# Reading a nanobody interface on a GspF domain, mutation by mutation

The surface in question is a patch of helix faces and the loops beside them, with greasy side chains in the middle and acidic ones around them. It belongs to a type II secretion system GspF domain-containing protein from Lentilactobacillus, and the binder is a nanobody. Structures and outcomes alike came out of a prediction model; nothing was measured in a lab. Both chains are numbered sequentially, so antibody numbering schemes don't apply.

Target sequence: MATQAEFFNTLANLLKSGFSLTAALKFMAETDNHLKKGVVQIMKSLETGSDFSRAVRPLIDTQAYYQLMIAETHGSLKMFYGS

Starting nanobody: EVQLVESGGGLVQPGGSLRLSCAASGRTFSDYNMAWFRQAPGQEREFVAGIRAFGSTPLYADSVRGRFTNSRDNSKNTLYLQMNSLRAEDTAVYYCAALSAFLGSRIYNPGYSDYWGQGTLVTVSS

The two are predicted to dock like this:
């Protein structure tokens, strides 16, 4: 729960600051804090071709997962980042 | 927004080669999986080749594997398709497409692409 919210808040703030999606995740993967290990695993999963919802599944609860899957189906991923 | 402009199409004999380019506008290029699709008259758009934003391994349709080489240059915001050993069945309008980096498993499905170029015609005829 706390890690889930922190991940998405951090990602959203970087995107608002003008980071590209890939630059934001790379920055988070290189930042030495409690999120680093999880973001590194997310990056590995994305590199093999997984969708974002699948890549972040270990960090999120079932409700967030379903919301992401719905957004992925409808192309609404930008709206999800702000929650 | 992303704008995509294909170039390099033309008329070529069987066995010939062409190189297609897709110039993309803006910094958003790095946030997209990039793919080539093609559409022959009376057919649906079909996947030809792709390369993911997070990965470096090019992906190919079976019908073009070994003959086409897909590459991307993020510093130039450009996607390339080198087409060798062209056949009559390669005749089609070729489209460059951009799909969110977060939808890597859907790179093969044109329905998930956010942006499309205008297309460039490739005609392979003797």

On the target, Leu21, Leu25, Leu46, Phe52 and Leu77 supply most of the grease, Glu47, Asp51 and Glu72 the negative charge. In the starting model, CDR1 of the binder sat by target Ser20 to Thr22, CDR2 by Met43 to Gly49, and CDR3 ran across Gly49 to Phe52 and Glu72 to Leu77. Each step below was made on the incumbent, meaning the best design so far.

## Step 1: Asp31 and Gly104

The mutations were threonine in place of Asp31 and serine in place of Gly104. Asp31, in CDR1, hydrogen-bonded through its side chain to the backbone of target Leu21 and Thr22 and lay against Ser20 and Leu21. Gly104, in CDR3, made a backbone hydrogen bond to target Asp51.

In terms of binding the target, the pair presumably made the binder inferior to the incumbent, which was kept. The model gave neither new residue a reliable position. Threonine is smaller than aspartate and uncharged, which may have cost the CDR1 contact, but the two changes can't be separated.

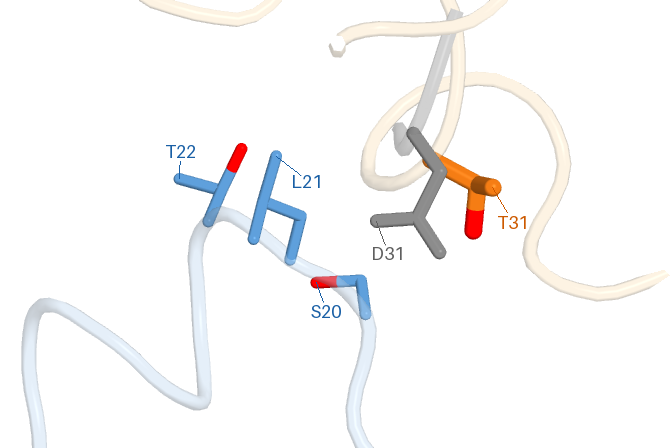
Close-up of threonine in place of Asp31, old side chain gray, new one orange, and target residues Ser20, Leu21 and Thr22 blue. Only one of the repeated predictions is pictured each time, with dashes for its possible hydrogen bonds; the discussion ignores those that don't recur across predictions.

## Step 2: Phe102, Ser105 and Arg106

Here methionine stood in place of Phe102, threonine in place of Ser105 and lysine in place of Arg106, all in CDR3. Phe102 sat among target Leu21, Leu25, Phe52, Leu77 and Tyr81 and shared a backbone hydrogen bond with Phe52. Ser105 bonded to Gly49 and Asp51. Arg106 formed a salt bridge with Asp51 and also held Glu72.

My guess is that the trio left binding about unchanged, so it was not carried forward. Met102 kept Leu21 and Phe52 but lost the other greasy neighbors, Thr105 kept every bond and gained packing on Asp51, and Lys106 kept only the salt bridge. Each swap preserved the basic character of its side chain, which probably explains the tie.

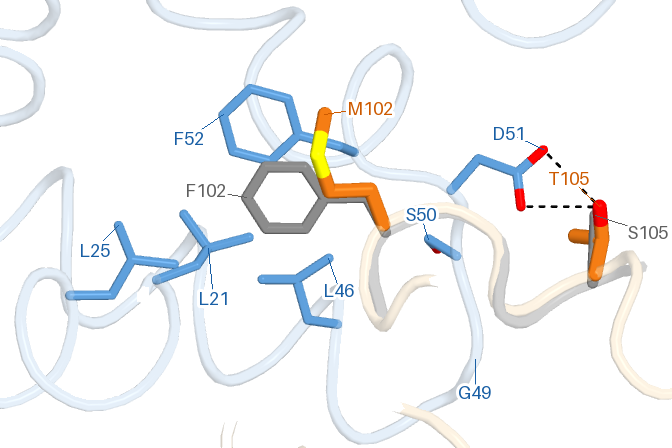
Close-up of methionine in place of Phe102 and threonine in place of Ser105, with target residues including Leu21, Gly49, Asp51 and Phe52.

## Step 3: Asp31, Leu103 and Arg106

The mutations were lysine in place of Asp31, isoleucine in place of Leu103 and asparagine in place of Arg106. Asp31 held target Ser20, Leu21 and Thr22 as before, Leu103 leaned on Glu72 and Leu77, and Arg106 paired with Asp51 and Glu72.

For this trio, predicted binding to the target was far lower, and the incumbent stayed. No new contact could be placed with confidence. Lysine reverses the charge at 31 and asparagine removes it at 106, so lost charge pairing is a reasonable suspicion.

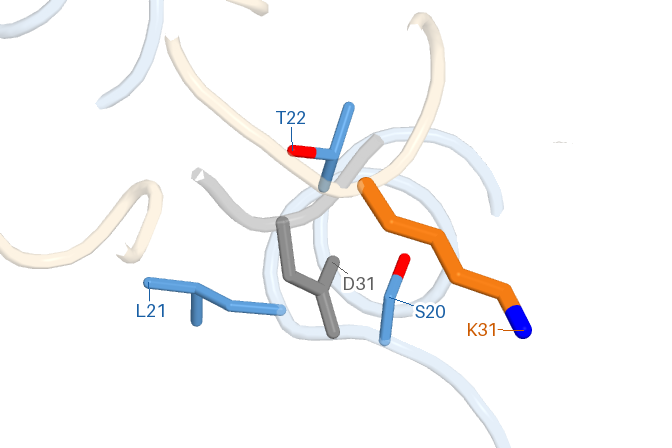
Close-up of lysine in place of Asp31, with target residues Ser20, Leu21 and Thr22.

## Step 4: Ala101, Phe102 and Leu103

Three CDR3 neighbors changed: leucine in place of Ala101, isoleucine in place of Phe102 and arginine in place of Leu103. Ala101 had no steady contact, Phe102 filled the greasy spot around target Phe52, and Leu103 touched Glu72 and Leu77.

The trio was predicted to be favorable for binding, and all three mutations were carried forward. Leu101 now rested on target Leu21. Ile102 kept its backbone bond to Phe52 and reached Glu72, Gly75, Ser76 and Leu77. Arg103 hydrogen-bonded to the backbone of Glu72 and Thr73, and the binder's Ser100 picked up Gly75. Grease near Leu21 and a positive charge near Glu72 both seem suited to their surroundings, though the credit is shared.

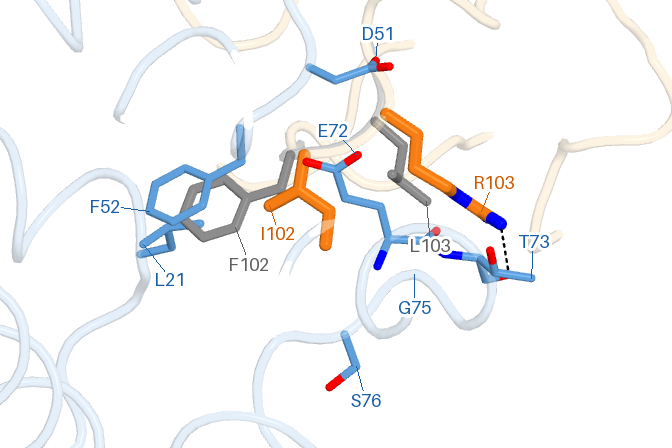
Close-up of isoleucine in place of Phe102 and arginine in place of Leu103, with target residues including Phe52, Glu72, Thr73 and Gly75.

## Step 5: Thr28, Leu101 and Ser105

The mutations were glutamine in place of Thr28, lysine in place of Leu101 and lysine in place of Ser105. Thr28 touched target Ser20, Leu101 covered Leu21, and Ser105 bonded to Gly49 and Asp51.

For the binder carrying these three, association with the target was predicted to be strongly disfavored relative to the incumbent, which was kept. None of the new side chains had a dependable pose. A charged lysine is a poor match for Leu21, which may be part of the trouble.

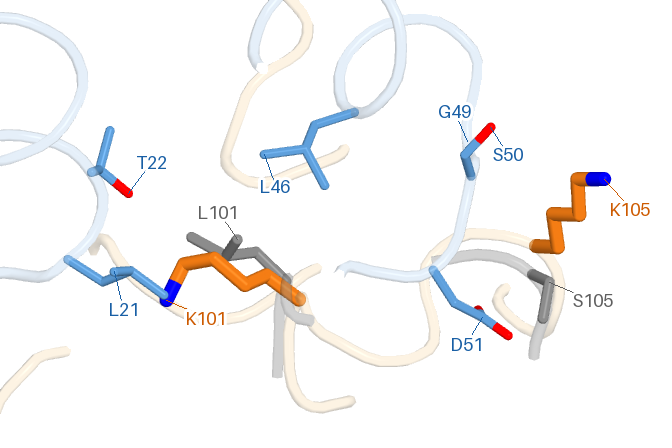
Close-up of lysine in place of Ser105 and of Leu101, with target residues including Leu21, Leu46, Gly49 and Asp51.

## Step 6: Ser30, Ser100 and Leu101

Alanine stood in place of both Ser30 and Ser100, and proline in place of Leu101. Ser30 made a backbone hydrogen bond to target Thr22, Ser100 used its side chain to bond to the backbone of Gly75, and Leu101 sat on Leu21.

In terms of binding the target, this trio presumably made the binder far inferior to the incumbent, so nothing was kept. The new contacts were left unresolved. Alanine has no hydroxyl with which to replace the Ser100 bond, one likely loss among several possible ones.

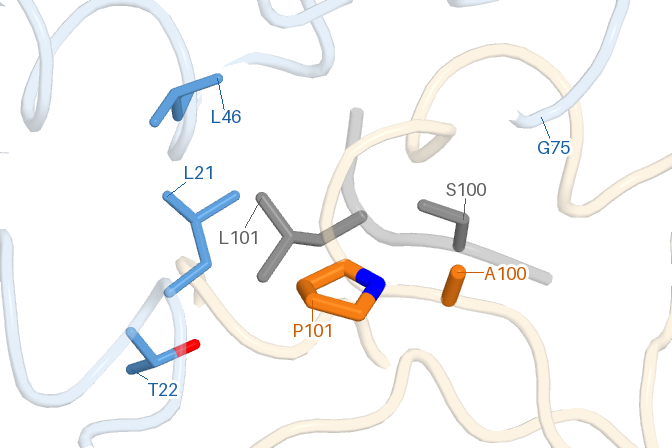
Close-up of proline in place of Leu101 and alanine in place of Ser100, with target residues Leu21, Thr22, Leu46 and Gly75.

## Step 7: Ile102, Ser105 and Gly111

The mutations were threonine in place of Ile102, tryptophan in place of Ser105 and arginine in place of Gly111. Ile102 lay against target Phe52 and Leu77, among others, Ser105 bonded to Gly49 and Asp51, and Gly111 had no steady contact.

My guess is that the trio weakened binding severely; the incumbent remained. The model could not settle the altered residues. Threonine is more polar than isoleucine in a greasy spot, and tryptophan is much larger than serine; either could have hurt.

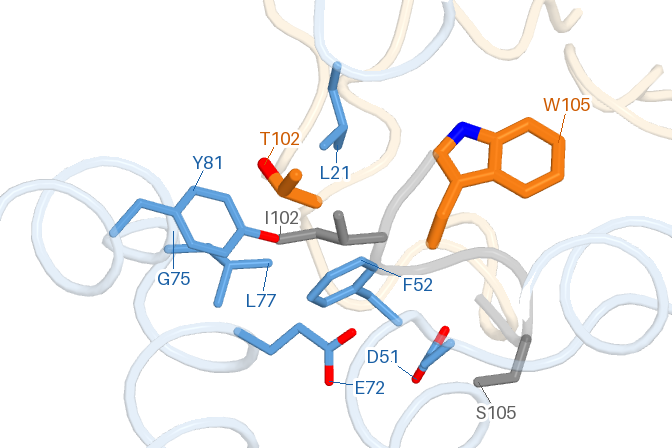
Close-up of threonine in place of Ile102 and tryptophan in place of Ser105, with target residues including Asp51, Phe52, Glu72 and Leu77.

## Step 8: Arg52, Arg103 and Arg106

Three arginines were replaced: leucine in place of Arg52, histidine in place of Arg103 and tyrosine in place of Arg106. Arg52, in CDR2, rested on target Gly49. Arg103 held the backbone of Glu72 and Thr73, while Arg106 by now only grazed Asp51 and Glu72.

For this trio, predicted binding to the target was far lower, and it was dropped. No replacement contact was reliable. The likely common thread is positive charge removed from an acidic neighborhood.

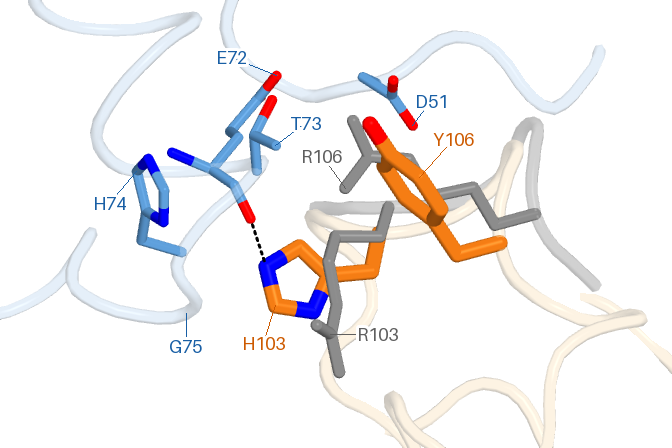
Close-up of histidine in place of Arg103 and tyrosine in place of Arg106, with target residues including Asp51, Glu72, Thr73 and Gly75.

## Step 9: Phe54 and Thr57

In CDR2, isoleucine took the place of Phe54 and histidine the place of Thr57. Phe54 covered target Thr22, Leu25, Met43, Leu46 and Glu47; Thr57 had no steady contact.

The pair was predicted to be favorable for binding, and both mutations were carried forward. Ile54 kept Met43, Leu46 and Glu47 but let go of Thr22 and Leu25, His57 touched nothing steadily, and Ser100 lost its bond to Gly75. The contacts don't explain the gain. They show only that a smaller greasy side chain can still serve at 54.

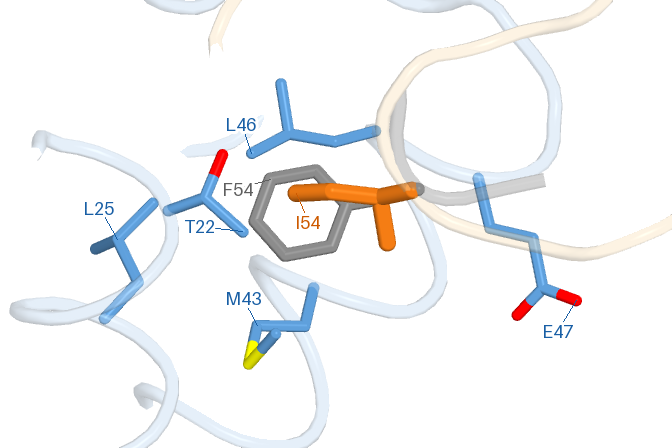
Close-up of isoleucine in place of Phe54, with target residues Thr22, Leu25, Met43, Leu46 and Glu47.

## Step 10: Gly104, Ser105 and Arg106

The mutations were alanine in place of Gly104, arginine in place of Ser105 and proline in place of Arg106. All three old residues met target Asp51: Gly104 through its backbone, Ser105 through backbone and side chain, Arg106 through a salt bridge. Ser105 also bonded to Gly49.

For the binder carrying this trio, association with the target was predicted to be strongly disfavored relative to the incumbent, which stood. The new poses were uncertain. Proline cannot carry the charge that paired with Asp51, a plausible contributor.

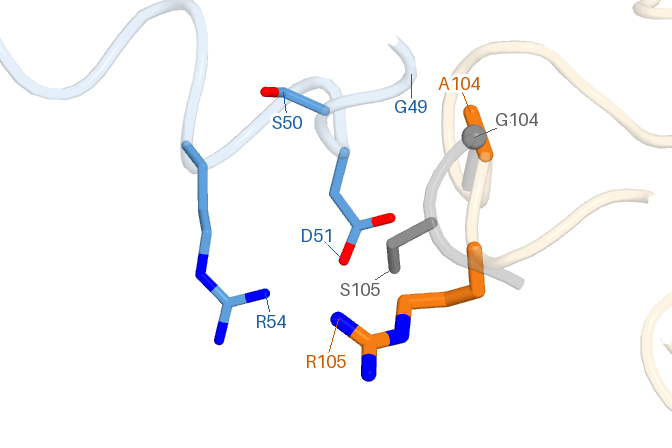
Close-up of arginine in place of Ser105 and alanine in place of Gly104, with target residues Gly49, Ser50, Asp51 and Arg54.

## Step 11: Asp31 and Leu101

Tyrosine stood in place of Asp31 and glutamine in place of Leu101. Asp31 still bonded to target Leu21 and Thr22, and Leu101 now touched both Leu21 and Leu46.

In terms of binding the target, the pair presumably made the binder far inferior to the incumbent, so neither was kept. Neither new residue was placed confidently. Tyrosine is bulkier than aspartate and lacks its charge, which probably suits this spot poorly.

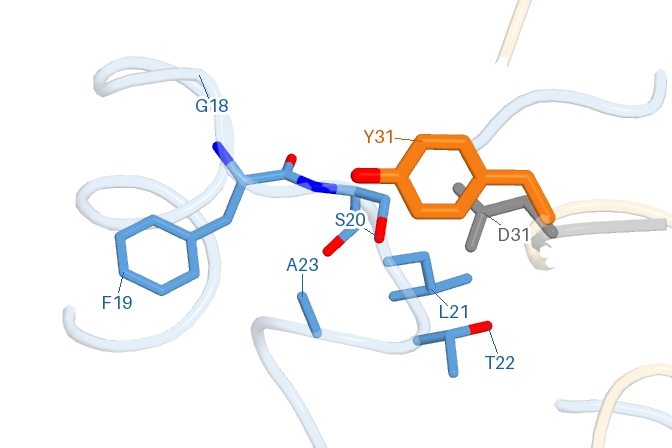
Close-up of tyrosine in place of Asp31, laid onto the earlier design's pose, with target residues including Ser20, Leu21 and Thr22.

## Step 12: Leu101, Gly104 and Ser105

The mutations were tryptophan in place of Leu101, arginine in place of Gly104 and glycine in place of Ser105. Leu101 covered target Leu21 and Leu46, Gly104 bonded to Asp51, and Ser105 bonded to Gly49 and Asp51.

My guess is that the trio weakened binding by a wide margin; the incumbent was retained. The model offered no trustworthy new contacts. Glycine lacks the side chain that Ser105 used on Asp51, and two much larger residues arrived nearby, so the cause is open.

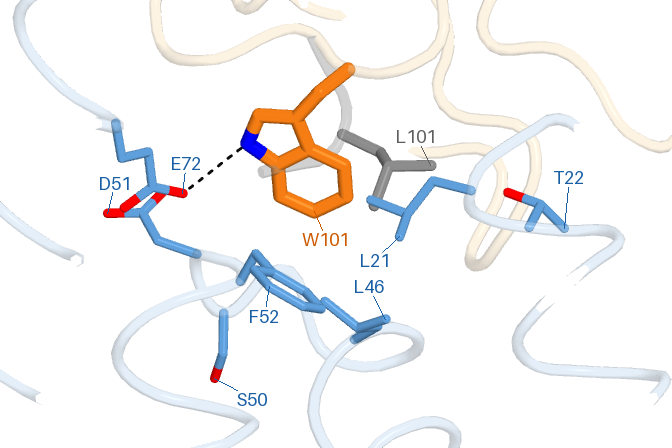
Close-up of tryptophan in place of Leu101, with target residues including Leu21, Leu46, Asp51 and Phe52.

## Step 13: Leu101 and Arg106

Glutamine stood in place of Leu101 and histidine in place of Arg106. Leu101 lay on target Leu21 and Leu46, and Arg106 formed a salt bridge with Asp51.

For this pair, predicted binding to the target was far lower, and the incumbent stayed. This time the contacts were visible: Gln101 kept Leu21, lost Leu46 and gained a hydrogen bond to Thr22, His106 only brushed Asp51, and Ser100 regained its bond to Gly75. The new polar bonds evidently did not compensate, perhaps because grease and a charge pair were given up together.

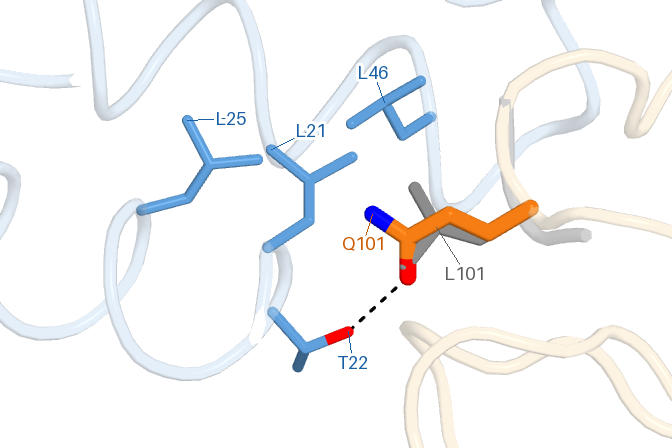
Close-up of glutamine in place of Leu101, with target residues Leu21, Thr22, Leu25 and Leu46.

## Step 14: Arg52 and Leu101

Threonine stood in place of Arg52 and proline in place of Leu101. Arg52 lay along target Thr48 and Gly49, and Leu101 covered Leu21 and Leu46.

The pair was predicted to be highly unfavorable for binding, and it was dropped. Neither replacement had a clear pose. Threonine is much shorter than arginine and may not cover the same ground, though proline could be equally to blame.

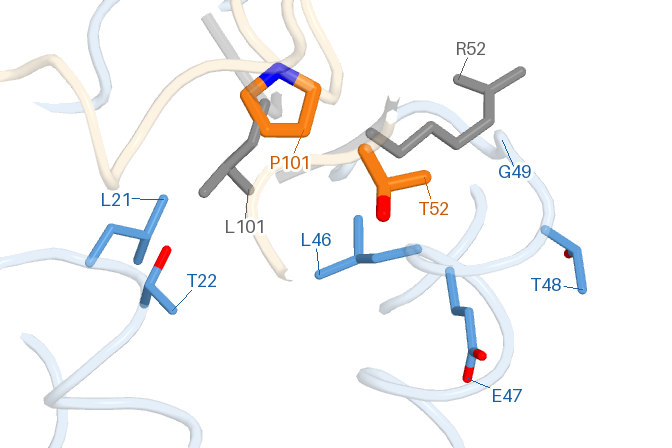
Close-up of threonine in place of Arg52 and proline in place of Leu101, laid onto the earlier design's pose, with target residues including Leu21, Leu46, Thr48 and Gly49.

## Step 15: Ile102 and Arg103

Arginine stood in place of Ile102 and leucine in place of Arg103. Ile102 touched target Phe52, Glu72, Gly75 and Leu77, and Arg103 held the backbone of Glu72 and Thr73.

For the binder carrying this pair, association with the target was predicted to be strongly disfavored relative to the incumbent, which was kept. The new contacts stayed undefined. A charge placed beside Phe52 and Leu77 is a likely mismatch.

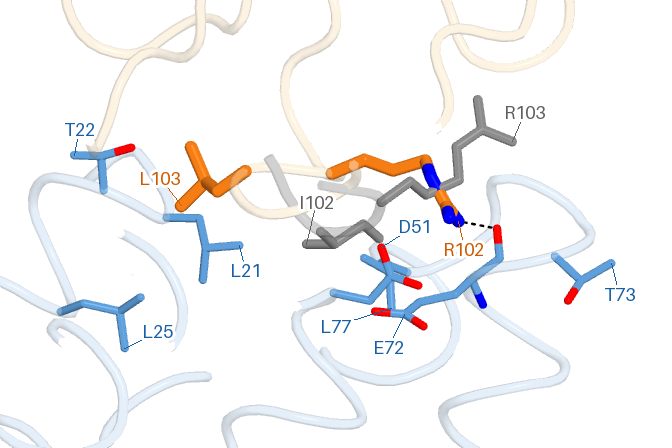
Close-up of arginine in place of Ile102 and leucine in place of Arg103, with target residues including Leu21, Asp51, Glu72 and Leu77.

## Step 16: Arg27 and Ser56

Isoleucine stood in place of Arg27, in CDR1, and glycine in place of Ser56, in CDR2. Neither old residue had a steady contact with the target.

In terms of binding the target, the pair presumably made the binder superior to the incumbent, and both mutations were carried forward. Neither new residue touched the target, and Thr28 even lost its contact with Ser20. The contacts leave this gain unexplained.

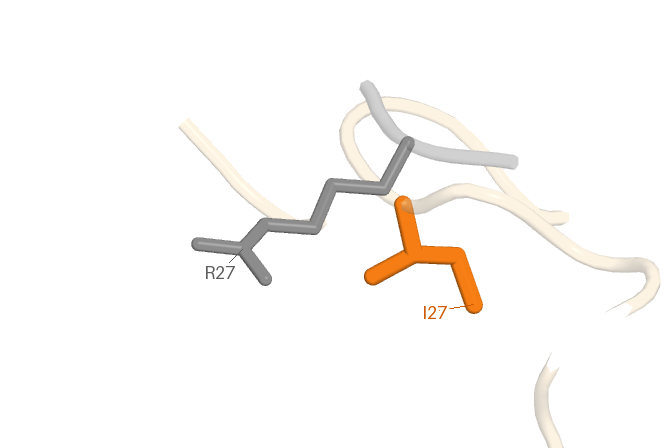
Close-up of isoleucine in place of Arg27, with no target residue close enough to be drawn.

## Step 17: Ser30, Tyr108 and Gly111

The mutations were leucine in place of Ser30, arginine in place of Tyr108 and arginine in place of Gly111. Ser30 made its backbone bond to target Thr22; the other two had no steady contact.

My guess is that the trio left binding about unchanged, so it was not adopted. Leu30 kept the same backbone bond, and neither arginine reached the target. An unchanged interface fits an unchanged prediction.

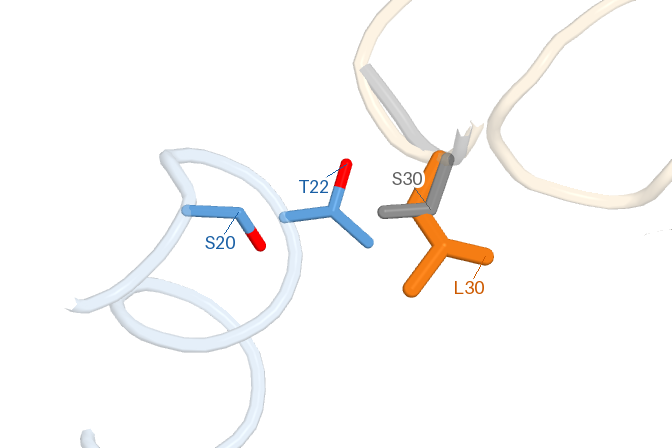
Close-up of leucine in place of Ser30, with target residues Ser20 and Thr22.

## Step 18: Ser30, Gly111 and Ser113

Leucine again replaced Ser30 and arginine again replaced Gly111, this time with tyrosine in place of Ser113 and Tyr108 left alone. Only Ser30 met the target, through its backbone bond to Thr22.

For this trio, predicted binding to the target was higher, and all three mutations were carried forward. Leu30 kept the bond, Arg111 and Tyr113 made no steady contact, and Thr28 touched Ser20 again. Compared with the previous step, either Tyr113 helped or Arg108 had been a drag; the contacts don't say which.

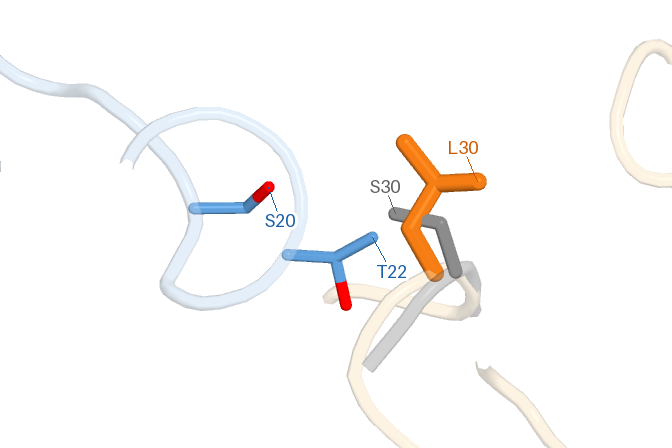
Close-up of leucine in place of Ser30 on the design of this step, with target residues Ser20 and Thr22.

## Step 19: Leu30, Gly55 and Ser105

The mutations were glutamine in place of Leu30, asparagine in place of Gly55 and phenylalanine in place of Ser105. Leu30 had its backbone bond to target Thr22, Gly55 came only marginally near Glu47, and Ser105 bonded to Gly49 and Asp51.

The trio was predicted to be highly unfavorable for binding, and the incumbent stayed. Gln30 kept its bond and added Ser20, and Asn55 settled against Glu47. Phe105 kept its backbone bonds but lost the side-chain bond to Asp51, since it has no hydroxyl. That loss is the likeliest cause the contacts offer.

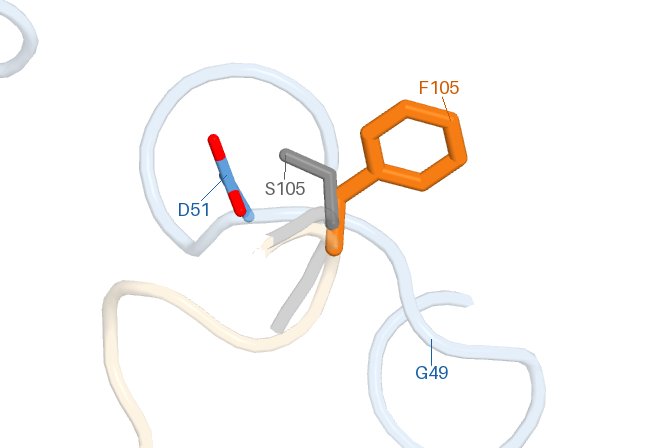
Close-up of phenylalanine in place of Ser105, with target residues Gly49 and Asp51.

## The final design

The overall best was the design from step 18, predicted to be far better than the start. It carries Ile27, Leu30, Ile54, Gly56, His57, Leu101, Ile102, Arg103, Arg111 and Tyr113.

Final nanobody: EVQLVESGGGLVQPGGSLRLSCAASGITFLDYNMAWFRQAPGQEREFVAGIRAIGGHPLYADSVRGRFTNSRDNSKNTLYLQMNSLRAEDTAVYYCAALSLIRGSRIYNPRYYDYWGQGTLVTVSS

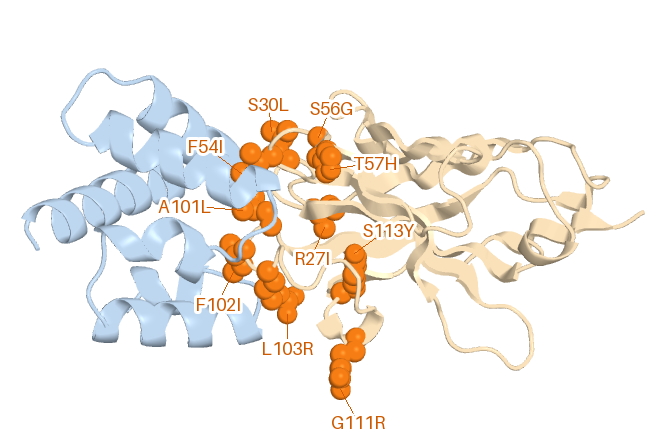
The whole final complex, target pale blue and binder pale orange, with the side chains that differ from the start as orange spheres.

## What this target wants from a binder

The predictions favor a CDR3 that does most of the work. Position 102 wants an uncharged greasy side chain against target Phe52 and Leu77: phenylalanine, methionine and isoleucine all served, while threonine and arginine appeared only in losing sets. Position 101 seems to want leucine over Leu21 and Leu46; lysine, proline, glutamine and tryptophan all came with large predicted losses, though never alone. Arginine at 103 suits the stretch around Glu72, and its replacements by histidine and leucine also fell in losing sets.

Around target Asp51, keep position 105 small with a hydroxyl. Serine and threonine held up, whereas lysine, tryptophan, arginine, glycine and phenylalanine did not. Glycine at 104 is the safe choice, since every substitution there sat in a losing set. A positive charge at 106 looks useful but less certain, because its contact with Asp51 came and went.

In CDR1, aspartate at 31 is the side chain to protect: threonine, lysine and tyrosine all accompanied losses. Position 30 works through its backbone, and both serine and leucine were acceptable. In CDR2, a greasy residue at 54 fits Met43 and Leu46, and arginine at 52 is best left in place.

Finally, some predicted gains came with mutations at 27, 56, 57, 111 and 113, which never touched the target steadily. Treat those as worth testing, not as rules. Nearly every mutation here traveled with others, so single changes would be the natural way to settle which ones matter.